Mutating a minibinder against a serine aminopeptidase S33 domain

The surface covered by this binder consisted mostly of loops, where exposed backbone lay among leucine and phenylalanine side chains, with polar and charged helical residues alongside. It belonged to a serine aminopeptidase S33 domain-containing protein from a Deltaproteobacteria bacterium. All structures were computer models, and every effect on binding was predicted from them rather than measured.

Target sequence: MDRVEFKSGELRLEGSIDWPSGRAPYPSGLIAHPHPLFGGTMDNNVVYALRDALVDSGYLALRFNFRGVGKSQGQYGEIFGEAQDVISAERFLKSLEYVNPEKIVACGYSFGGLAILYAMANGLKPSALILVSPMLPERGLEKDEIIQKILPLKIPTLILAGGKDQFFRPQLYKPLIPENKNLSKLLLQKSADHLWLGLEREIINSVQEFLKTI

Starting binder, 91 residues: MKKYYVEARVGDYYLFGKIREVKFAGKTYLNPVILLKNLSKDDDDDDRERRYSIPPPSTDIEEAKKAMVEVAEHIVREKMGLTLSLEVKEE

Folding the sequences together gives this model.
Amino acid sequence: MDRVEFKSGELRLEGSIDWPSGRAPYPSGLIAHPHPLFGGTMDNNVVYALRDALVDSGYLALRFNFRGVGKSQGQYGEIFGEAQDVISAERFLKSLEYVNPEKIVACGYSFGGLAILYAMANGLKPSALILVSPMLPERGLEKDEIIQKILPLKIPTLILAGGKDQFFRPQLYKPLIPENKNLSKLLLQKSADHLWLGLEREIINSVQEFLKTI
Amino acid sequence: MKKYYVEARVGDYYLFGKIREVKFAGKTYLNPVILLKNLSKDDDDDDRERRYSIPPPSTDIEEAKKAMVEVAEHIVREKMGLTLSLEVKEE
Repeated sequence: MDRVEFKSGELRLEGSIDWPSGRAPYPSGLIAHPHPLFGGTMDNNVVYALRDALVDSGYLALRFNFRGVGKSQGQYGEIFGEAQDVISAERFLKSLEYVNPEKIVACGYSFGGLAILYAMANGLKPSALILVSPMLPERGLEKDEIIQKILPLKIPTLILAGGKDQFFRPQLYKPLIPENKNLSKLLLQKSADHLWLGLEREIINSVQEFLKTI
Repeated sequence: MKKYYVEARVGDYYLFGKIREVKFAGKTYLNPVILLKNLSKDDDDDDRERRYSIPPPSTDIEEAKKAMVEVAEHIVREKMGLTLSLEVKEE
């Protein structure tokens, strides 16, 4: 684990890189944490599960704190600032000599998932997308004019949904699934609520299996 | 606001939960958060700590206390294999 900093506009953001075994250049993943105002940080249990799945699969993993979280400068960006932070995290990964710039996966939990979707509407082009219980926009996916610009998704996509999620019904994620079902999966974990507490291994296993197919 | 918290030590694990006051969009939310430490790890070990945030936030202190306790007890069961009843403390 190596601590890093990178720029997002004028802001300095903190993050952490975890190294896989094997030889560079590595495929890599960025991991966007849950809601900044409600205790979300790069030290979240689901964020660590995503890190473990990436590293165990030979991916260099970047966790980072959004603006105004931990030692990251700035303040809550109302999703749009955080979408810029995601774009800046990808740019940082691409700047590393040991990273394959053509193979960068974007991973997000809850709010972090929505931040990635908005980042994709603003030019983020990951090689694959992994969303754990992604937050839905206020008006829903079908009425959000920004997210509609990137649908249907045309990259490999994994969505992990909890069958007991108190906030986001899994059926509402269907618009995020690309038409080519060989590229993408929505997996329901029947006993998972929004926290995934005690089910972090199920996240790891599902993500590892997905990464083998891309 | 009074400070409410929950605390447990079992084996190498230490759990501390508190309720954060969060102001957003003209409202004050009461956001329980839980810190779990593995005391067998060094302070800079990435397995030392895990943090849990309990969405959605509440505006009712009794709901926030209940959610904090329920999640803390769930963490104790999952990480420590124990069923404990935890009490909210005030400071």

The binder's second and third strands lay over target Leu37 and Phe38, its fourth strand ran past Asp43, Asn45 and Tyr48, and its helix rested against Leu195 and Leu197. This sequence was the initial working design, the best so far, to which mutations were applied and against which they were judged.

The first design changed glycine 11 to aspartate in a loop, and valine 69 to leucine and histidine 74 to tyrosine in the helix. It ranked worse and was discarded. Of the original residues, only His74 had steady contact with the target, at Leu197. The mutant could not be docked with confidence, so neither the larger ring nor the other mutations could be singled out.

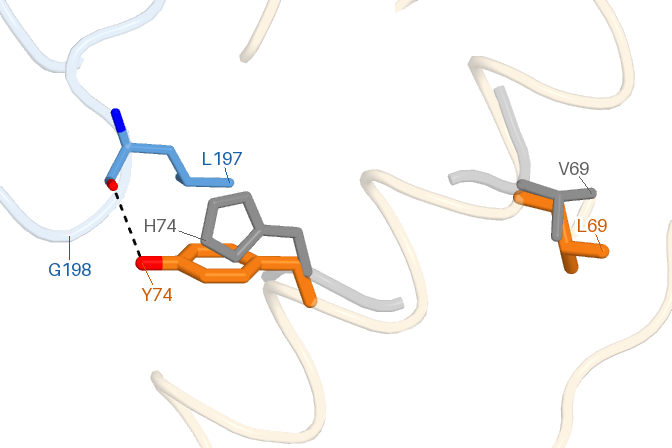
Histidine 74 to tyrosine and valine 69 to leucine near target Leu197 and Gly198, with old side chains gray, new ones orange and target residues blue. Here and below, any dashes link polar atoms that lie close in one sampled model; only those that persist from model to model count as bonds in the text.

Changing binder arginine 51 to tyrosine, in the fourth strand, was predicted to be deleterious. The arginine had formed a backbone-to-backbone hydrogen bond with target Asp43, and the mutant had no reliable placement. Tyrosine retains the same backbone groups, so the side chain probably mattered too, perhaps because a positive charge suited the neighboring aspartate.

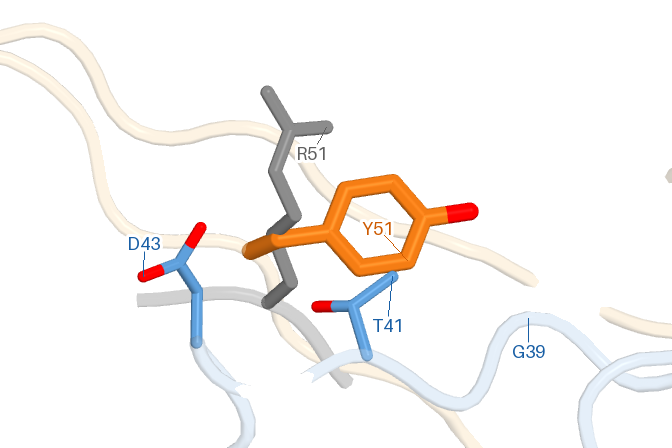
Binder arginine 51 to tyrosine, with target Gly39, Thr41 and Asp43.

Asparagine 31 to phenylalanine, in the third strand, ranked worse. Asn31 had rested against target Phe38. Although aromatic rings often pack well together, no convincing complex emerged, which suggested too little room for another ring.

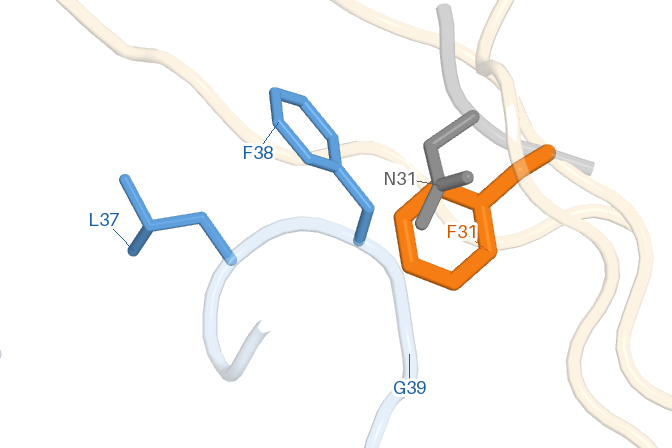
Asparagine 31 to phenylalanine, with target Leu37, Phe38 and Gly39.

The next design paired tyrosine 29 to phenylalanine in the third strand with serine 53 to arginine in the fourth, and was predicted to be deleterious. Tyr29 had leaned on target Phe38, while Ser53 had hydrogen-bonded to that residue's backbone and touched Gly39. The new binding mode was uncertain. A long, charged arginine may have fitted the loop poorly, but the loss of the tyrosine hydroxyl could also have contributed.

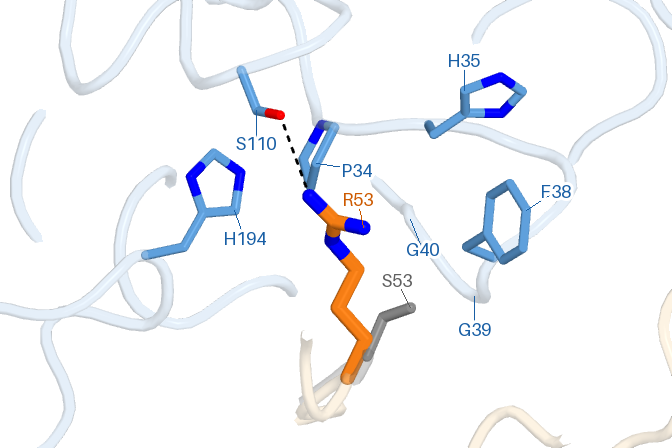
Serine 53 to arginine amid target residues including Pro34, Phe38, Gly39 and His194.

Aspartate 46 to phenylalanine and proline 55 to tryptophan, both in loops, were combined with valine 71 to methionine in the helix. The design ranked worse. Asp46 had formed a salt bridge with target Arg51, Pro55 had touched His194, and Val71 had touched Leu195. Each replacement added bulk, but without a dependable model of the complex the cause remained open.

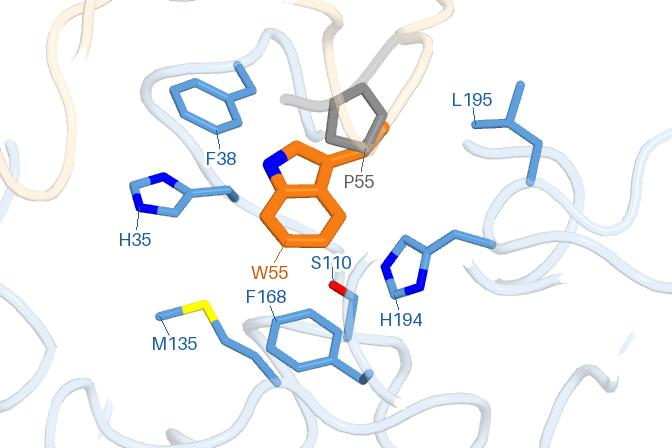
Proline 55 to tryptophan amid target residues including His35, Phe38, His194 and Leu195.

Arginine 50 to proline, in the fourth strand, was predicted to be deleterious. Arg50 had lain against target Tyr48, though near the like charge of target Arg51. Proline removed both the long side chain and a backbone amide hydrogen, and the binder no longer found a well-defined position.

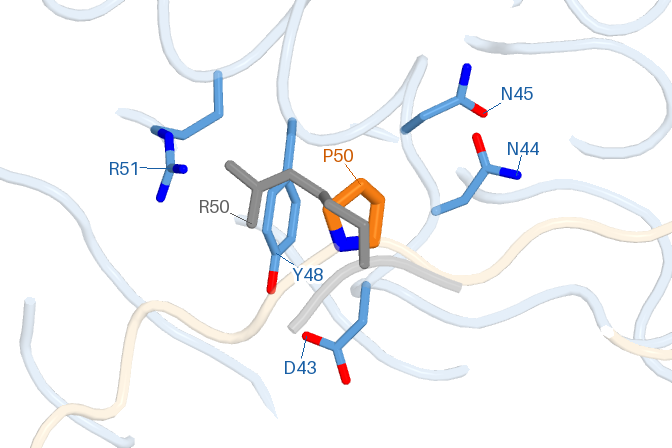
Arginine 50 to proline, with target Asp43, Asn44, Asn45, Tyr48 and Arg51.

Arginine 50 to serine ranked worse as well, again without a trustworthy placement. Serine fits a strand more easily than proline, so backbone distortion alone was an unlikely explanation. The contact with target Tyr48 seemed to be worth more than relief from charge repulsion.

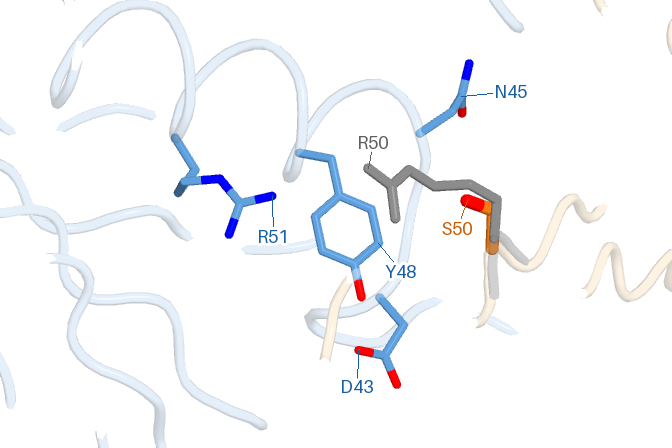
Arginine 50 to serine, with target Asp43, Asn45, Tyr48 and Arg51.

With arginine 50 to tyrosine, the prediction was also deleterious, and the docking remained uncertain. Size alone was apparently insufficient. Arginine's flexible chain and flat, charged tip may have met the ring of target Tyr48 in a way that none of these substitutes could. The working design kept Arg50.

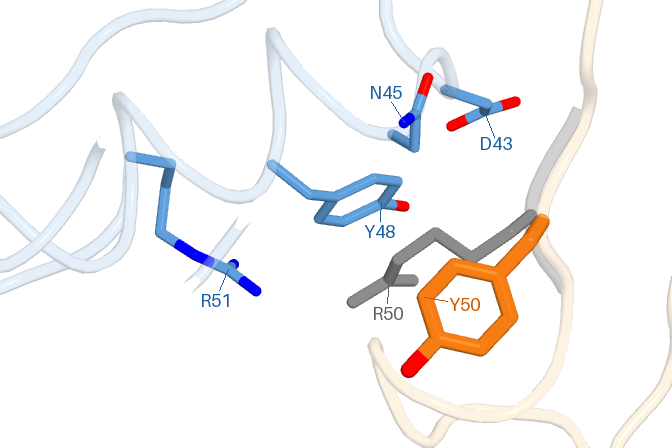
Arginine 50 to tyrosine, laid onto the earlier design's pose, with target Asp43, Asn45, Tyr48 and Arg51.

Aspartate 44 to asparagine, in a binder loop, was predicted to be neutral and was not retained. The aspartate had only grazed target Met1, and the asparagine brushed Met1 and Arg3. Charge at this peripheral position appeared to matter little.

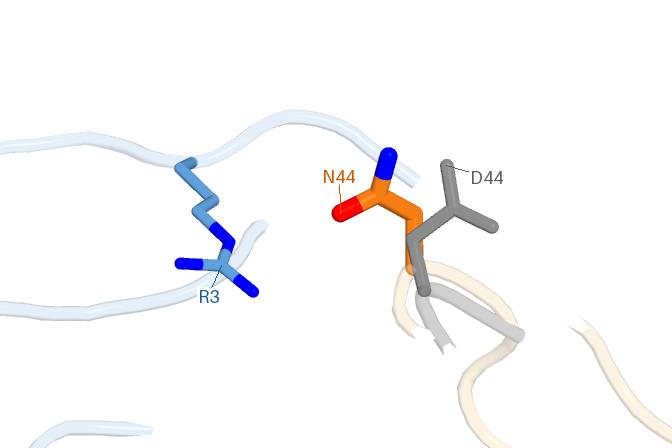
Aspartate 44 to asparagine, with target Arg3.

Tyrosine 52 to serine, in the fourth strand, ranked worse. The tyrosine had spanned target Asn45 and Leu197, linking separate parts of the surface. The mutant gave no credible complex, plausibly because serine was too short to fill that space.

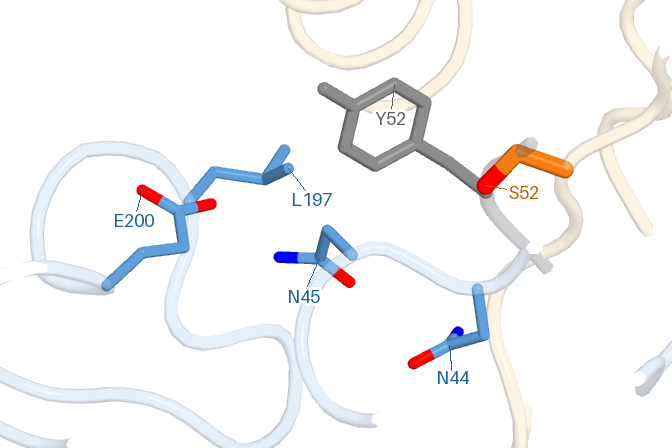
Tyrosine 52 to serine, with target Asn44, Asn45, Leu197 and Glu200.

The loop mutation aspartate 46 to proline was predicted to be beneficial, and this became the working design. Asp46 had paired with target Arg51 but also sat near the negative Asp18. Proline gave up the salt bridge and simply packed against that arginine. Removing the repulsion, or stiffening the loop, may have outweighed the loss. Elsewhere, binder Phe24 left target Tyr76, and binder Glu49 came near the like-charged Asp43.

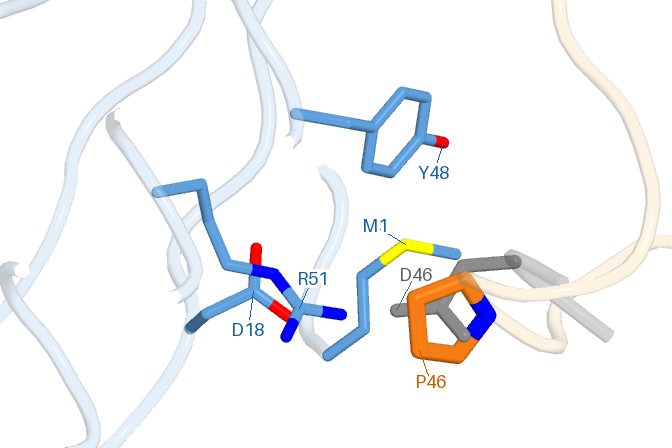
Aspartate 46 to proline, with target Met1, Asp18, Tyr48 and Arg51.

Alanine 25 to glutamate, in a loop, together with serine 53 to isoleucine, in the fourth strand, ranked far better. Both were carried forward. Position 25 had no steady target contact before or after. Position 53 exchanged its hydrogen bond to the backbone of target Phe38 for packing against Pro34 and Tyr109, while keeping Gly39. Isoleucine favors strands and offers a compact nonpolar surface, making it the likelier source of the gain, although it was never tested alone.

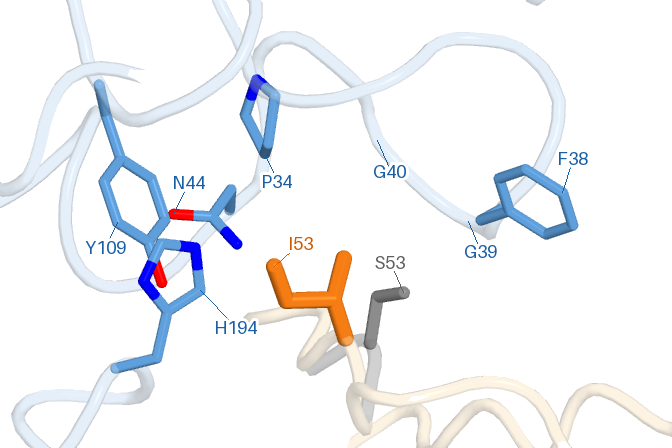
Serine 53 to isoleucine amid target residues including Pro34, Phe38, Gly39 and Tyr109.

The next design changed asparagine 31 to serine and valine 33 to asparagine in the third strand, and glutamate 78 to leucine in the helix. It ranked better and became the working design. Ser31 stayed against target Phe38 and added a hydrogen bond to its backbone. Asn33 bonded to that backbone too, whereas valine had scarcely reached Gly39. Position 78 moved its contact from Gly198 to Leu197, a natural partner for another leucine.

Nearby, binder Arg20 gained contact with target Gly39, Tyr52 with Leu195, and Ile53 with Phe38, although Ile53 lost Tyr109. Both the hydrogen bonds and the nonpolar packing could have helped, and their shares could not be separated.

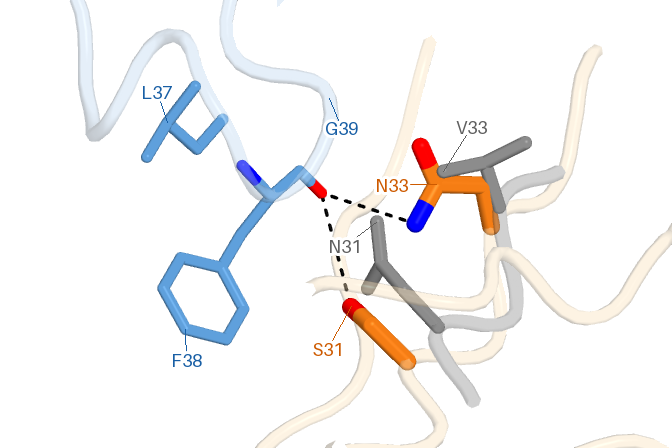
Asparagine 31 to serine and valine 33 to asparagine, with target Leu37, Phe38 and Gly39.

Arginine 50 to proline, applied to this working design, was predicted to be deleterious. Proline made only glancing contact with target Asp43 and Tyr48, and the binder shifted. Binder Arg51 took over the packing on Tyr48 and Tyr52 formed a backbone hydrogen bond with Asp43, while Arg20 and Pro46 lost their contacts. The rearrangement supported the idea that Arg50 helped hold this strand in place.

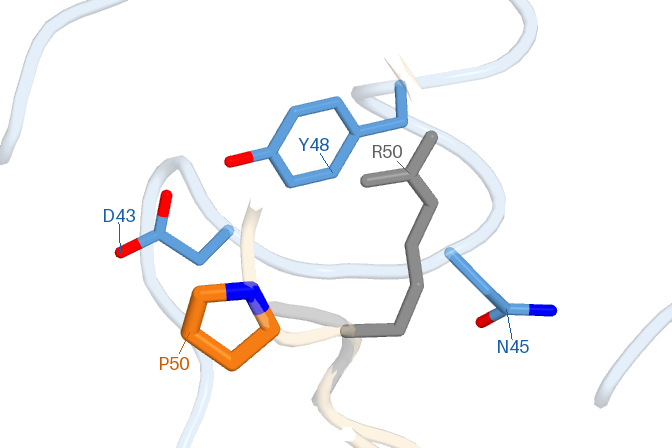
Arginine 50 to proline, with target Asp43, Asn45 and Tyr48.

Histidine 74 to lysine, in the helix, ranked about the same, so histidine stayed. Both residues packed against target Leu197. The hydrocarbon portion of lysine presumably supplied much the same surface as the ring.

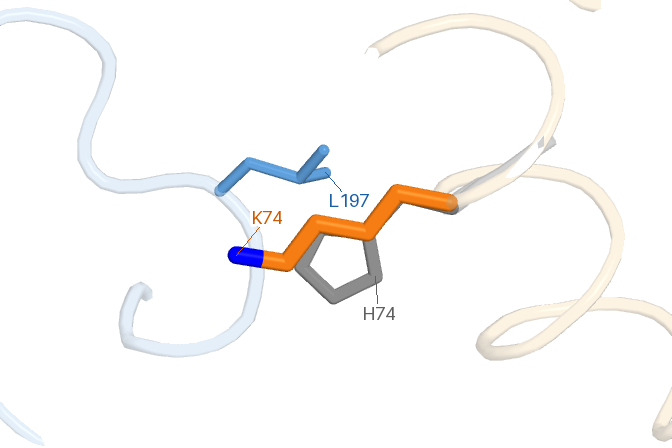
Histidine 74 to lysine, with target Leu197.

Binder arginine 51 to valine and proline 55 to isoleucine were then combined with histidine 74 to lysine, and the design ranked far worse. Arg51 had packed on target Asp43 and made backbone hydrogen bonds to Asp43 and Asn45, whereas valine only packed on Asn45 and Tyr48. Pro55 had rested on His194 and Leu195, but isoleucine hardly reached Leu195. Lys74 added a hydrogen bond to the backbone of Leu197.

The binder shifted, gaining backbone hydrogen bonds at Arg50 and Tyr52 but losing the bond from Ser31 to target Phe38. Since lysine alone had been neutral, suspicion fell on position 51, position 55 or both.

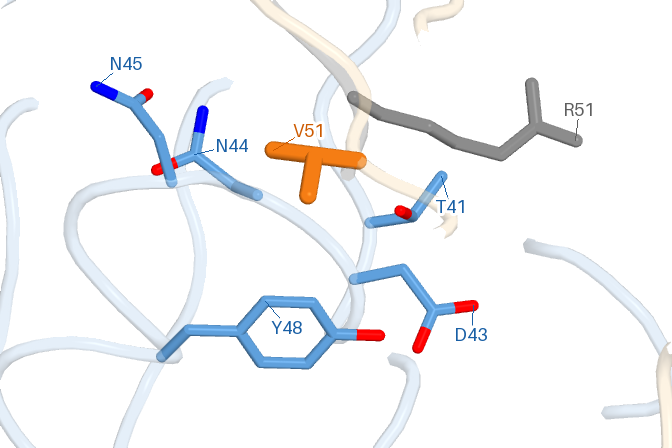
Binder arginine 51 to valine, with target Thr41, Asp43, Asn44, Asn45 and Tyr48.

Arginine 20 to methionine in the second strand, proline 55 to tryptophan and leucine 78 to tyrosine were together predicted to be strongly deleterious. Met20 lost the contact with target Gly39, and Tyr78 touched Gly198 instead of Leu197. Trp55 left Leu195 but spread across His35, Phe38, Phe167 and His194. Despite this broader packing, Ser31 and Asn33 both lost their hydrogen bonds to Phe38. The large ring may have disturbed their approach, although the other mutations could also have been responsible.

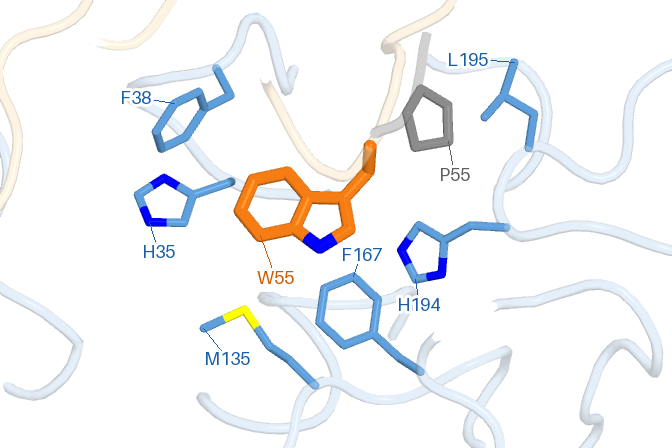
Proline 55 to tryptophan amid target residues including His35, Phe38, Phe167 and His194.

The best design overall therefore carried Glu25, Ser31, Asn33, Pro46, Ile53 and Leu78. It ranked far better than the starting binder, and its interface was predicted with confidence.

Final sequence: MKKYYVEARVGDYYLFGKIREVKFEGKTYLSPNILLKNLSKDDDDPDRERRYIIPPPSTDIEEAKKAMVEVAEHIVRLKMGLTLSLEVKEE

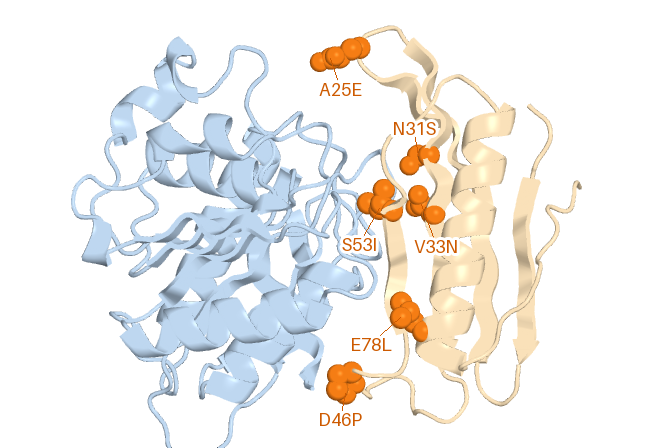
The whole final complex, with the target pale blue, the binder pale orange and side chains that differ from the start as orange spheres.

For this target, the predictions favored close packing around its Phe38 loop, combined with hydrogen bonds to the exposed backbone. Binder Val22, Phe24, Tyr29 and Pro57 covered Phe38, small polar residues at 31 and 33 reached its backbone, and a branched nonpolar residue at 53 fitted against the loop. The fourth strand fared best with arginine at 50 against target Tyr48, arginine at 51 along Asp43, and a large aromatic residue at 52 spanning Asn45 and Leu197. Proline suited positions 46 and 55, while Val71, Ile75 and Leu78 gave nonpolar cover to target Leu195 and Leu197, with histidine or lysine acceptable at 74.

The predictions disfavored replacing binder Arg50 or Arg51, shrinking Tyr52, or placing a bulky ring at 31. More tentatively, because these mutations were tested only in combinations, they also argued against arginine at 53 and larger side chains at 55.